# Changes to a minibinder against a Kocuria MarR family transcriptional regulator

Target sequence: MPSEPRQPEDRSEPSAARATTPGSTTGAEGADRWDTWRLYFETTARLTSRVEERLKAQGCSLMEYQLLLLLHEAPGRCLRMGELARRMVFSPSRLNYQVKVLGERGWVQRRRAPGDGRGWEAALTVEGAQAFRRLRPDHARDVEELFFAALTQDDVARLGDIMARLARGLGEG

Starting binder sequence: DLKKKIEKADMGELSEEEKKALKKEIREYLKDFRKENSGNARFIDSMIEVIERAIDNGSFFFVLKYLNILEYFARR

This is the structural model for those sequences.
Amino acid sequence: MPSEPRQPEDRSEPSAARATTPGSTTGAEGADRWDTWRLYFETTARLTSRVEERLKAQGCSLMEYQLLLLLHEAPGRCLRMGELARRMVFSPSRLNYQVKVLGERGWVQRRRAPGDGRGWEAALTVEGAQAFRRLRPDHARDVEELFFAALTQDDVARLGDIMARLARGLGEG
Amino acid sequence: DLKKKIEKADMGELSEEEKKALKKEIREYLKDFRKENSGNARFIDSMIEVIERAIDNGSFFFVLKYLNILEYFARR
């Protein structure tokens, strides 16, 4: 038994079938759905914090890593700035700043989009691709230790289904 | 305004002394909030710890995000 599970049951009134013992508290009260909601935010925030610490020790932030990953996976290792902002869930000014920082590091370059000459794209440089390849195995190990190690394969599958359902409800947004 | 200060920090770096000052300012900003939401004190304290780690890491985007999340829960 992982924690102190208990007859968390209905708290509206006592019942003989669920006779409470002296000292038996409803302190665990059973997780209601609002407790689950808070736990979700708390746990994801803690996880993000630990992953960020691990990446920062390697000279990269989590947001920088995510940006490099998106570019690495994109056809031609480039994306339009607007598309990159949408996928990063960044404001335009926040994205411009990140691309500038990564450009100064030599990992990303900003260039005119081909075709109509309108707009800009961010492209992963050779040096950026090499940096990403060095970061990826260490990051994967960190995620294994911090996230997957606590979960069964069934837990991961269920989480995937839950997240997919939530994502569909949110649309493209 | 505290949030504008955090946004500025996101576009640069803070010294260790400035980070310490920011942590103190955030705790003071949240003091009445925590008192008014005493039933959620554990959650609030946990999120403050996460915010303070983010300050230490220079991850000010996350500082702002988590502060907004705390205020969201207060209005619920």
């Amino acid at each position: 038994m992982p924690s102190e599970p208990r007859q968390p049951e209905d708290r509206s009134e006592p019942s003989a079938a669920r006779a409470t013992t002296p000292g038996s508290t409803t302190g665990a009260e059973g997780a209601d759905r609002w407790d689950t909601w808070r736990l979700y935010f708390e746990t994801t925030a803690r996880l993000t914090s630990r992953v960020e610490e691990r990446l920062k020790a390697q000279g990269c932030s989590l947001m920088e890593y995510q940006l490099l990953l998106l570019l690495h996976e994109a056809p031609g290792r480039c994306l339009r700035m607007g598309e990159l902002a949408r996928r990063m869930v960044f404001s335009p000014s926040r994205l411009n700043y990140q691309v500038k920082v990564l450009g100064e590091r030599g990992w990303v370059q900003r260039r005119r989009a081909p075709g109509d000459g309108r707009g800009w794209e961010a492209a992963l440089t050779v040096e950026g691709a090499q940096a990403f390849r060095r970061l990826r195995p260490d990051h994967a190990r960190d995620v294994e230790e911090l996230f997957f190690a606590a979960l069964t394969q069934d837990d991961v599958a269920r989480l995937g289904d839950i997240m997919a359902r939530l994502a569909r409800g949110l649309g493209e947004g | 305004d505290l949030k504008k200060k955090i946004e500025k920090a996101d576009m640069g770096e803070l010294s260790e002394e400035e980070k310490k000052a920011l942590k103190k300012e955030i705790r003071e900003y949240l003091k009445d909030f925590r008192k008014e939401n005493s039933g959620n004190a554990r959650f609030i304290d946990s999120m403050i710890e996460v915010i303070e780690r983010a300050i230490d890491n220079g991850s000010f985007f996350f500082v702002l995000k988590y502060l907004n999340i705390l205020e969201y829960f207060a209005r619920r």

The site on this MarR family regulator centred on a helical stretch running from the aromatic Trp37 and Phe41, past the small Ala45, Thr48 and Ser49, to the charged Glu52, Glu53 and Lys56. Target Leu62, Met63 and Phe90 offered further nonpolar surface. Binder helices 3 and 4 covered these regions, while helix 1 reached target Arg94 and Tyr97. All structures and binding effects were model predictions, and experiments might show otherwise.

(1) The first design was Phe61Tyr, in binder helix 4, where phenylalanine lay against target Met63, Phe90 and Arg94. With this change, the binder was predicted to bind much more strongly, and it became the running best. Tyrosine kept Met63 and Phe90 but left Arg94, and binder Phe62 lost target Met63. A hydroxyl may suit a partly exposed edge, but the contacts did not explain the gain.

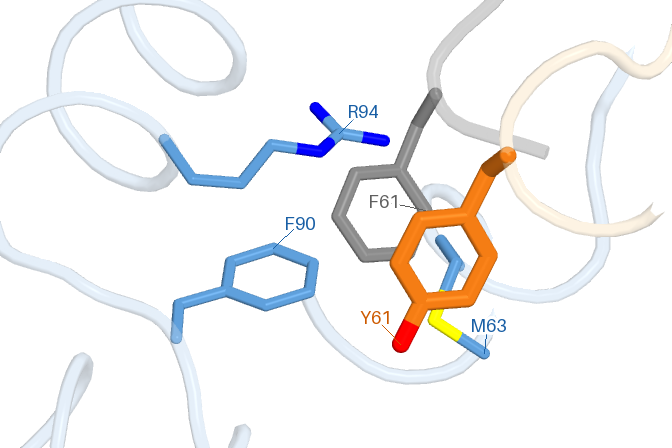
Phe61Tyr with target Met63, Phe90 and Arg94, showing the old side chain in gray, the new one in orange and target residues in blue. Throughout, dashed lines are the polar contacts of just the one model drawn; the text follows the consensus of the predictions, so the two can differ.

(2) Phe62Ala removed the neighbouring ring, which touched target Thr48, Glu52 and Leu62. For the modelled complex, this was an affinity-reducing change. Alanine made no lasting contact, and binder Ser59 lost its hydrogen bond and packing with target Glu52. The ring probably both filled space and steadied the nearby loop.

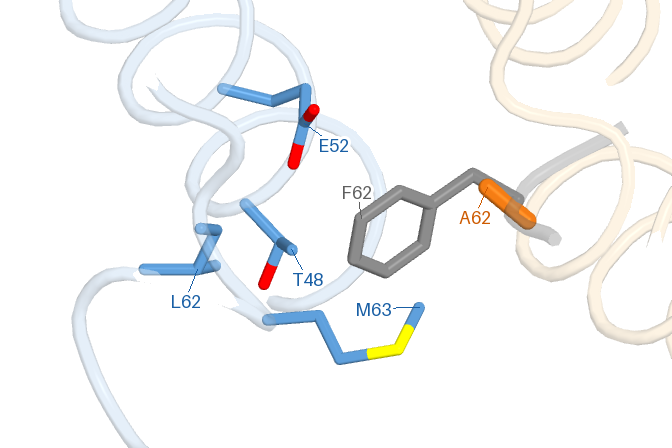
Phe62Ala with target Thr48, Glu52, Leu62 and Met63.

(3) Asn57Ser shortened a residue at the end of binder helix 3 that rested against target Lys56. The predicted consequence was that binding held, and Asn57 was retained. Serine made a backbone hydrogen bond with Lys56, apparently an even exchange for the lost packing.

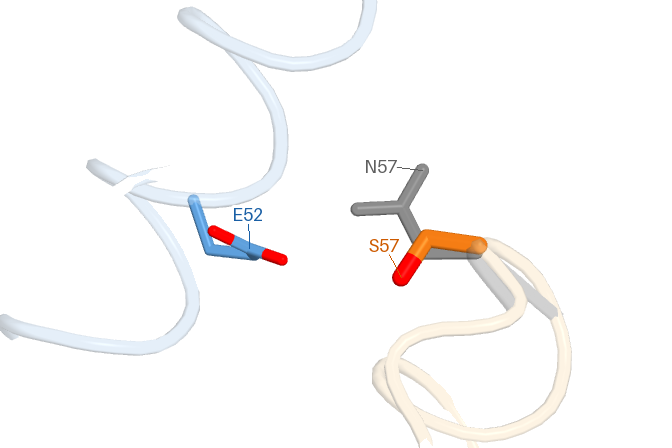
Asn57Ser near target Glu52, with the old binder laid onto the new pose.

(4) Asn57Leu put a nonpolar side chain in place of the same asparagine beside target Lys56. So changed, the binder was expected to bind more strongly, and it became the running best. Leucine contacted target Glu52, Glu53 and Lys56. Although charged at their tips, these residues have hydrocarbon stems, which likely gave leucine a suitable surface.

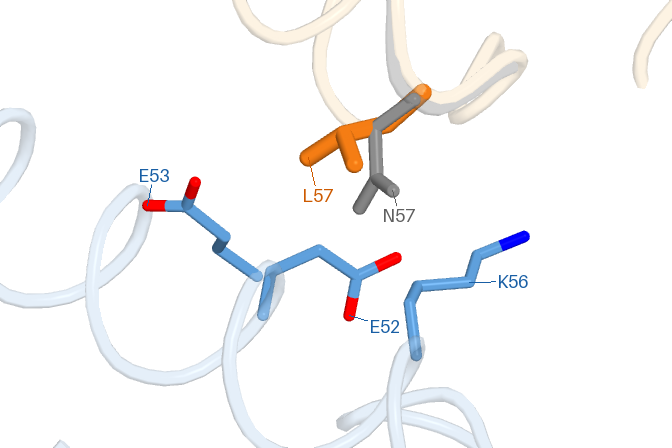
Asn57Leu with target Glu52, Glu53 and Lys56.

(5) Gly58Gln added a side chain in the following binder loop, where glycine only grazed target Lys56. The variant was computed to be affinity-neutral and was not kept. Glutamine likewise just brushed Lys56, suggesting that this position contributed little to the interface.

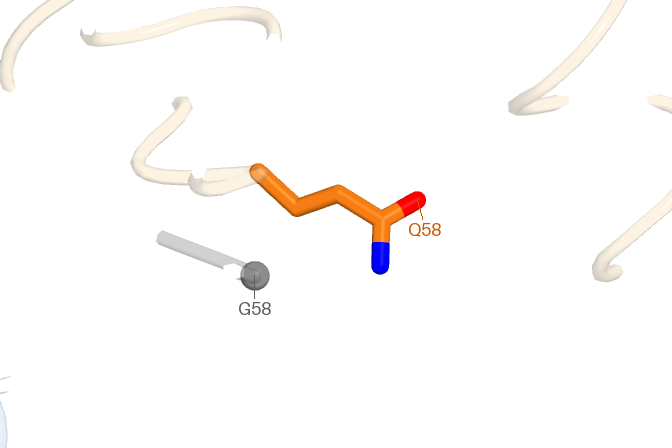
Gly58Gln, with no target residue close enough to be drawn.

(6) Met11Gln altered binder helix 1, where methionine lay against target Ser93, Arg94 and Tyr97. Predicted binding stayed about level, so Met11 remained. Glutamine kept Arg94, lost Tyr97 and hydrogen-bonded to Ser93, while binder Asp10 and Val50 gained packing with target Arg94 and Ser49, respectively. These gains may have offset the lost contact with the ring.

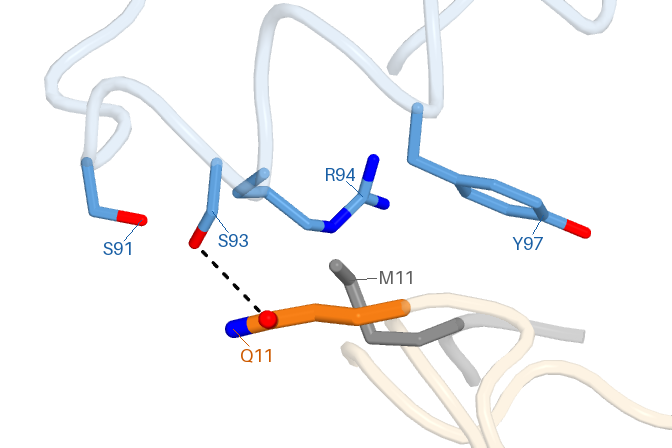
Met11Gln with target Ser91, Ser93, Arg94 and Tyr97.

(7) Ile69Phe enlarged a residue of binder helix 4 that sat against target Phe41. The resulting binder was predicted to bind much less strongly and was set aside. The new ring reached both Trp37 and Phe41 of the target, and binder Met47 gained contact with Phe41, but binder Phe73 lost it. The extra bulk probably disturbed an already well-fitted aromatic cluster.

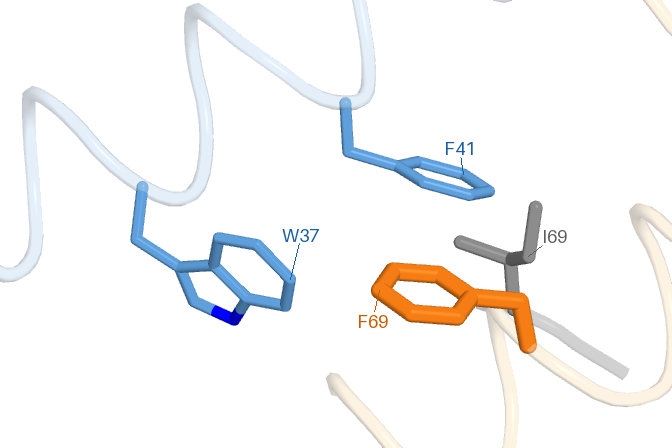
Ile69Phe with target Trp37 and Phe41, the old binder overlaid on the new pose.

(8) Ser59Val replaced a binder loop serine that touched and hydrogen-bonded to target Glu52. In the model, this change greatly reduced affinity. Valine still touched Glu52 but lost the hydrogen bond. The binder shifted, its Tyr61 leaving target Phe90 and its Phe62 leaving target Leu62. A branched side chain lacking a hydroxyl seemed to fit this loop poorly.

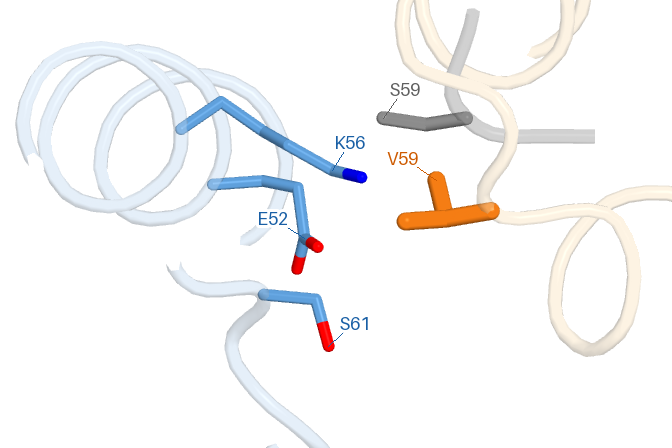
Ser59Val with target Glu52, Lys56 and Ser61.

(9) Ala54Phe placed a ring in binder helix 3, where alanine had no consistent contact with the target. Predicted binding improved, and the design became the running best. Phenylalanine lay across target Thr48, Ser49 and Glu52, while binder Asp10, Arg53 and Phe62 gained packing with target Arg94, Ser49 and Met63, respectively. The ring likely filled a gap between the helices that alanine could not span.

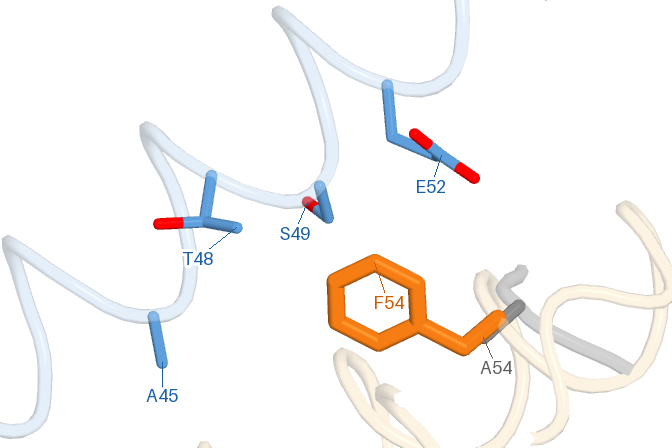
Ala54Phe with target Ala45, Thr48, Ser49 and Glu52.

(10) Ser59Asn exchanged the serine bonded to target Glu52 for a larger polar residue. With this change, the binder was expected to bind less strongly. Asparagine preserved both the hydrogen bond and the packing, yet the binder moved and its Phe62 lost Glu52. Together with the valine result, this suggested that serine's small size mattered and that hydrogen bonding alone was insufficient.

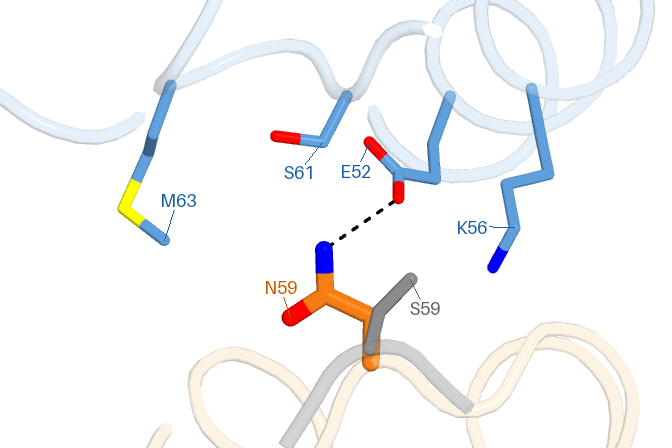
Ser59Asn with target Glu52, Lys56, Ser61 and Met63.

(11) Phe54Asn substituted an amide for the ring covering target Thr48, Ser49 and Glu52. The variant was computed to be affinity-reducing. Asparagine hydrogen-bonded to Ser49, and binder Arg53 gained a salt bridge with target Glu53. However, the ring's packing disappeared, as did hydrogen bonds from binder Ser46 to target Arg46 and from binder Tyr66 to target Thr48. The new polar contacts apparently could not compensate.

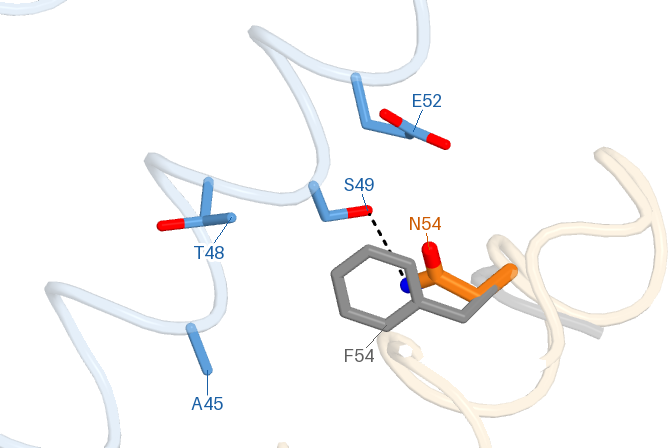
Phe54Asn with target Ala45, Thr48, Ser49 and Glu52.

(12) Met11Asp introduced a negative charge where methionine touched target Ser93, Arg94 and Tyr97. The modelled consequence was weaker binding. Like glutamine, aspartate hydrogen-bonded to Ser93 and touched Arg94, but here binder Tyr61 lost target Phe90. Aspartate formed no salt bridge with Arg94, so partly burying its charge may have been costly.

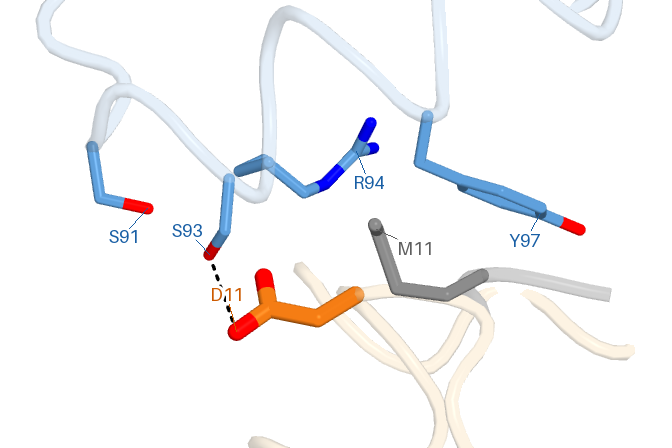
Met11Asp with target Ser91, Ser93, Arg94 and Tyr97.

(13) Phe54Ser put a small polar residue in place of the ring lying on target Thr48, Ser49 and Glu52. This binder was predicted to bind far less strongly. Serine made no persistent contact, binder Arg53 lost its packing with Ser49, and binder Tyr66 lost its hydrogen bond to Thr48. Alanine, asparagine and serine all trailed phenylalanine, pointing to a need for nonpolar bulk here.

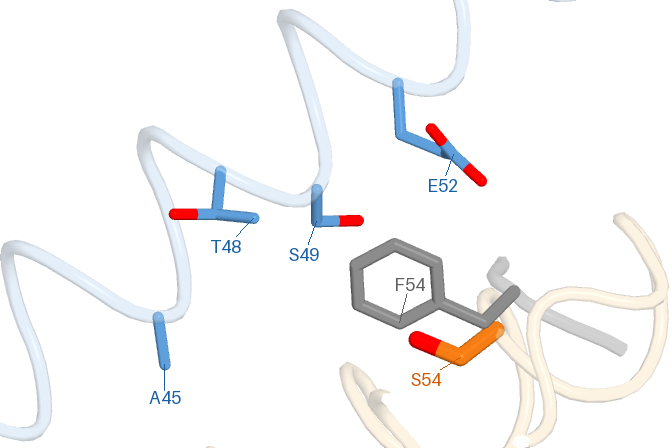
Phe54Ser with target Ala45, Thr48, Ser49 and Glu52.

(14) Phe73Met changed a residue late in binder helix 4 that nestled against target Trp37, Arg38 and Phe41. For the predicted complex, the change lowered affinity. Methionine touched the same residues, although binder Met11 lost target Ser93. The contacts offered little explanation, but a flat, rigid ring may suit this aromatic patch better than a flexible chain.

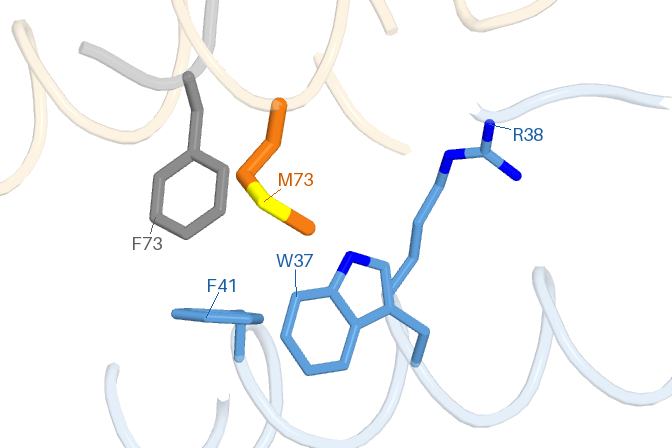
Phe73Met with target Trp37, Arg38 and Phe41.

(15) Ser46Arg replaced a serine in binder helix 3 that touched target Glu42 and hydrogen-bonded to both it and target Arg46. Computed binding held, and the serine was retained. The new arginine formed a salt bridge with Glu42 but also approached the target's own Arg46, so attraction and repulsion may have cancelled.

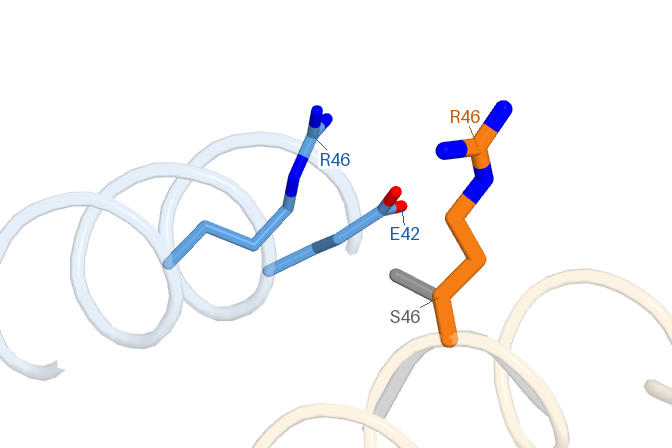
Ser46Arg with target Glu42 and Arg46, the old binder overlaid on the new pose.

(16) Arg76Glu reversed the charge of the binder's terminal side chain, which made only glancing contact with target Gln7. The changed binder was expected to bind about as strongly and was not carried forward. Its position shifted, Glu76 made a backbone hydrogen bond with target Ser3, and binder Met47 reached target Glu42. Contacts with the target's probably flexible N-terminal tail seemed to matter little.

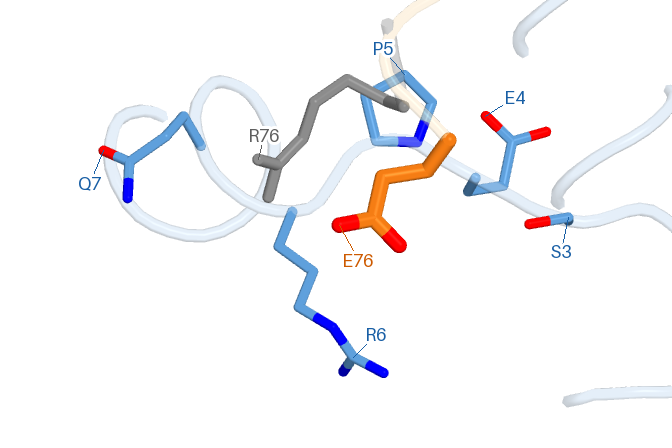
Arg76Glu with target Ser3, Glu4, Pro5, Arg6 and Gln7.

(17) Phe62Asp placed an acid where the ring now contacted target Thr48, Glu52, Leu62 and Met63. This was predicted to be an affinity-reducing change. Aspartate lost that packing and sat near the similarly charged Glu52, while binder Tyr66 lost its hydrogen bond to Thr48. As with alanine, removing the ring was the likely cause, perhaps with added repulsion.

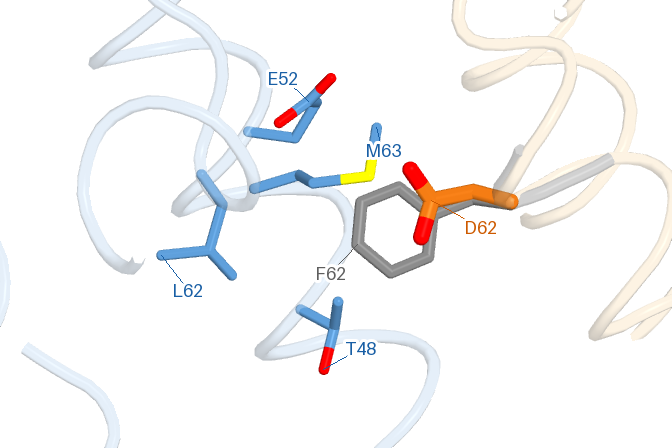
Phe62Asp with target Thr48, Glu52, Leu62 and Met63.

The best design overall was Ala54Phe/Asn57Leu/Phe61Tyr. It was predicted to bind much more strongly than the starting binder, and its interface was modelled with confidence.

Final binder sequence: DLKKKIEKADMGELSEEEKKALKKEIREYLKDFRKENSGNARFIDSMIEVIERFIDLGSFYFVLKYLNILEYFARR

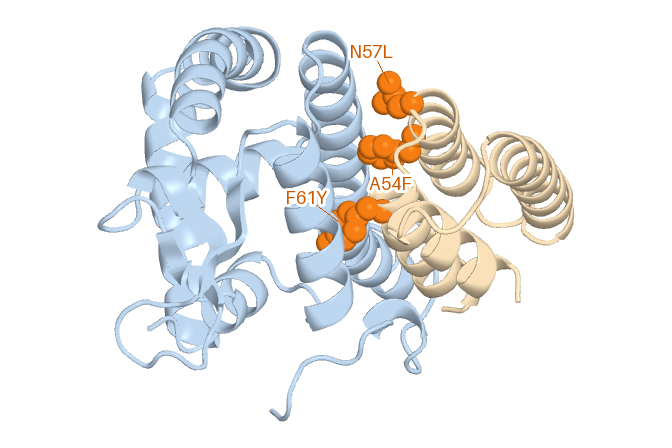
The whole final complex, with the target in pale blue, the binder in pale orange and the Ala54Phe/Asn57Leu/Phe61Tyr side chains as orange spheres.

Against this target, the predictions favored large nonpolar side chains at the centre of the interface: binder Phe54 over target Thr48 and Ser49, binder Leu57 along target Glu52 and Glu53, and binder Phe62 against target Leu62 and Met63. Tyrosine was strongly preferred to phenylalanine at binder position 61, beside target Met63 and Phe90. The target's Trp37 and Phe41 patch was better served by a ring at binder position 73 and the smaller isoleucine at 69. Binder position 59 called for a small hydrogen-bonding residue, serine, facing target Glu52, while position 11 accepted either methionine or glutamine.

The predictions disfavored shrinking binder residues 54 or 62, enlarging 59 or 69, and placing aspartate at 11 or 62. The changes tried at 46, 58 and 76 made little difference, and new hydrogen bonds or salt bridges did not by themselves improve predicted binding.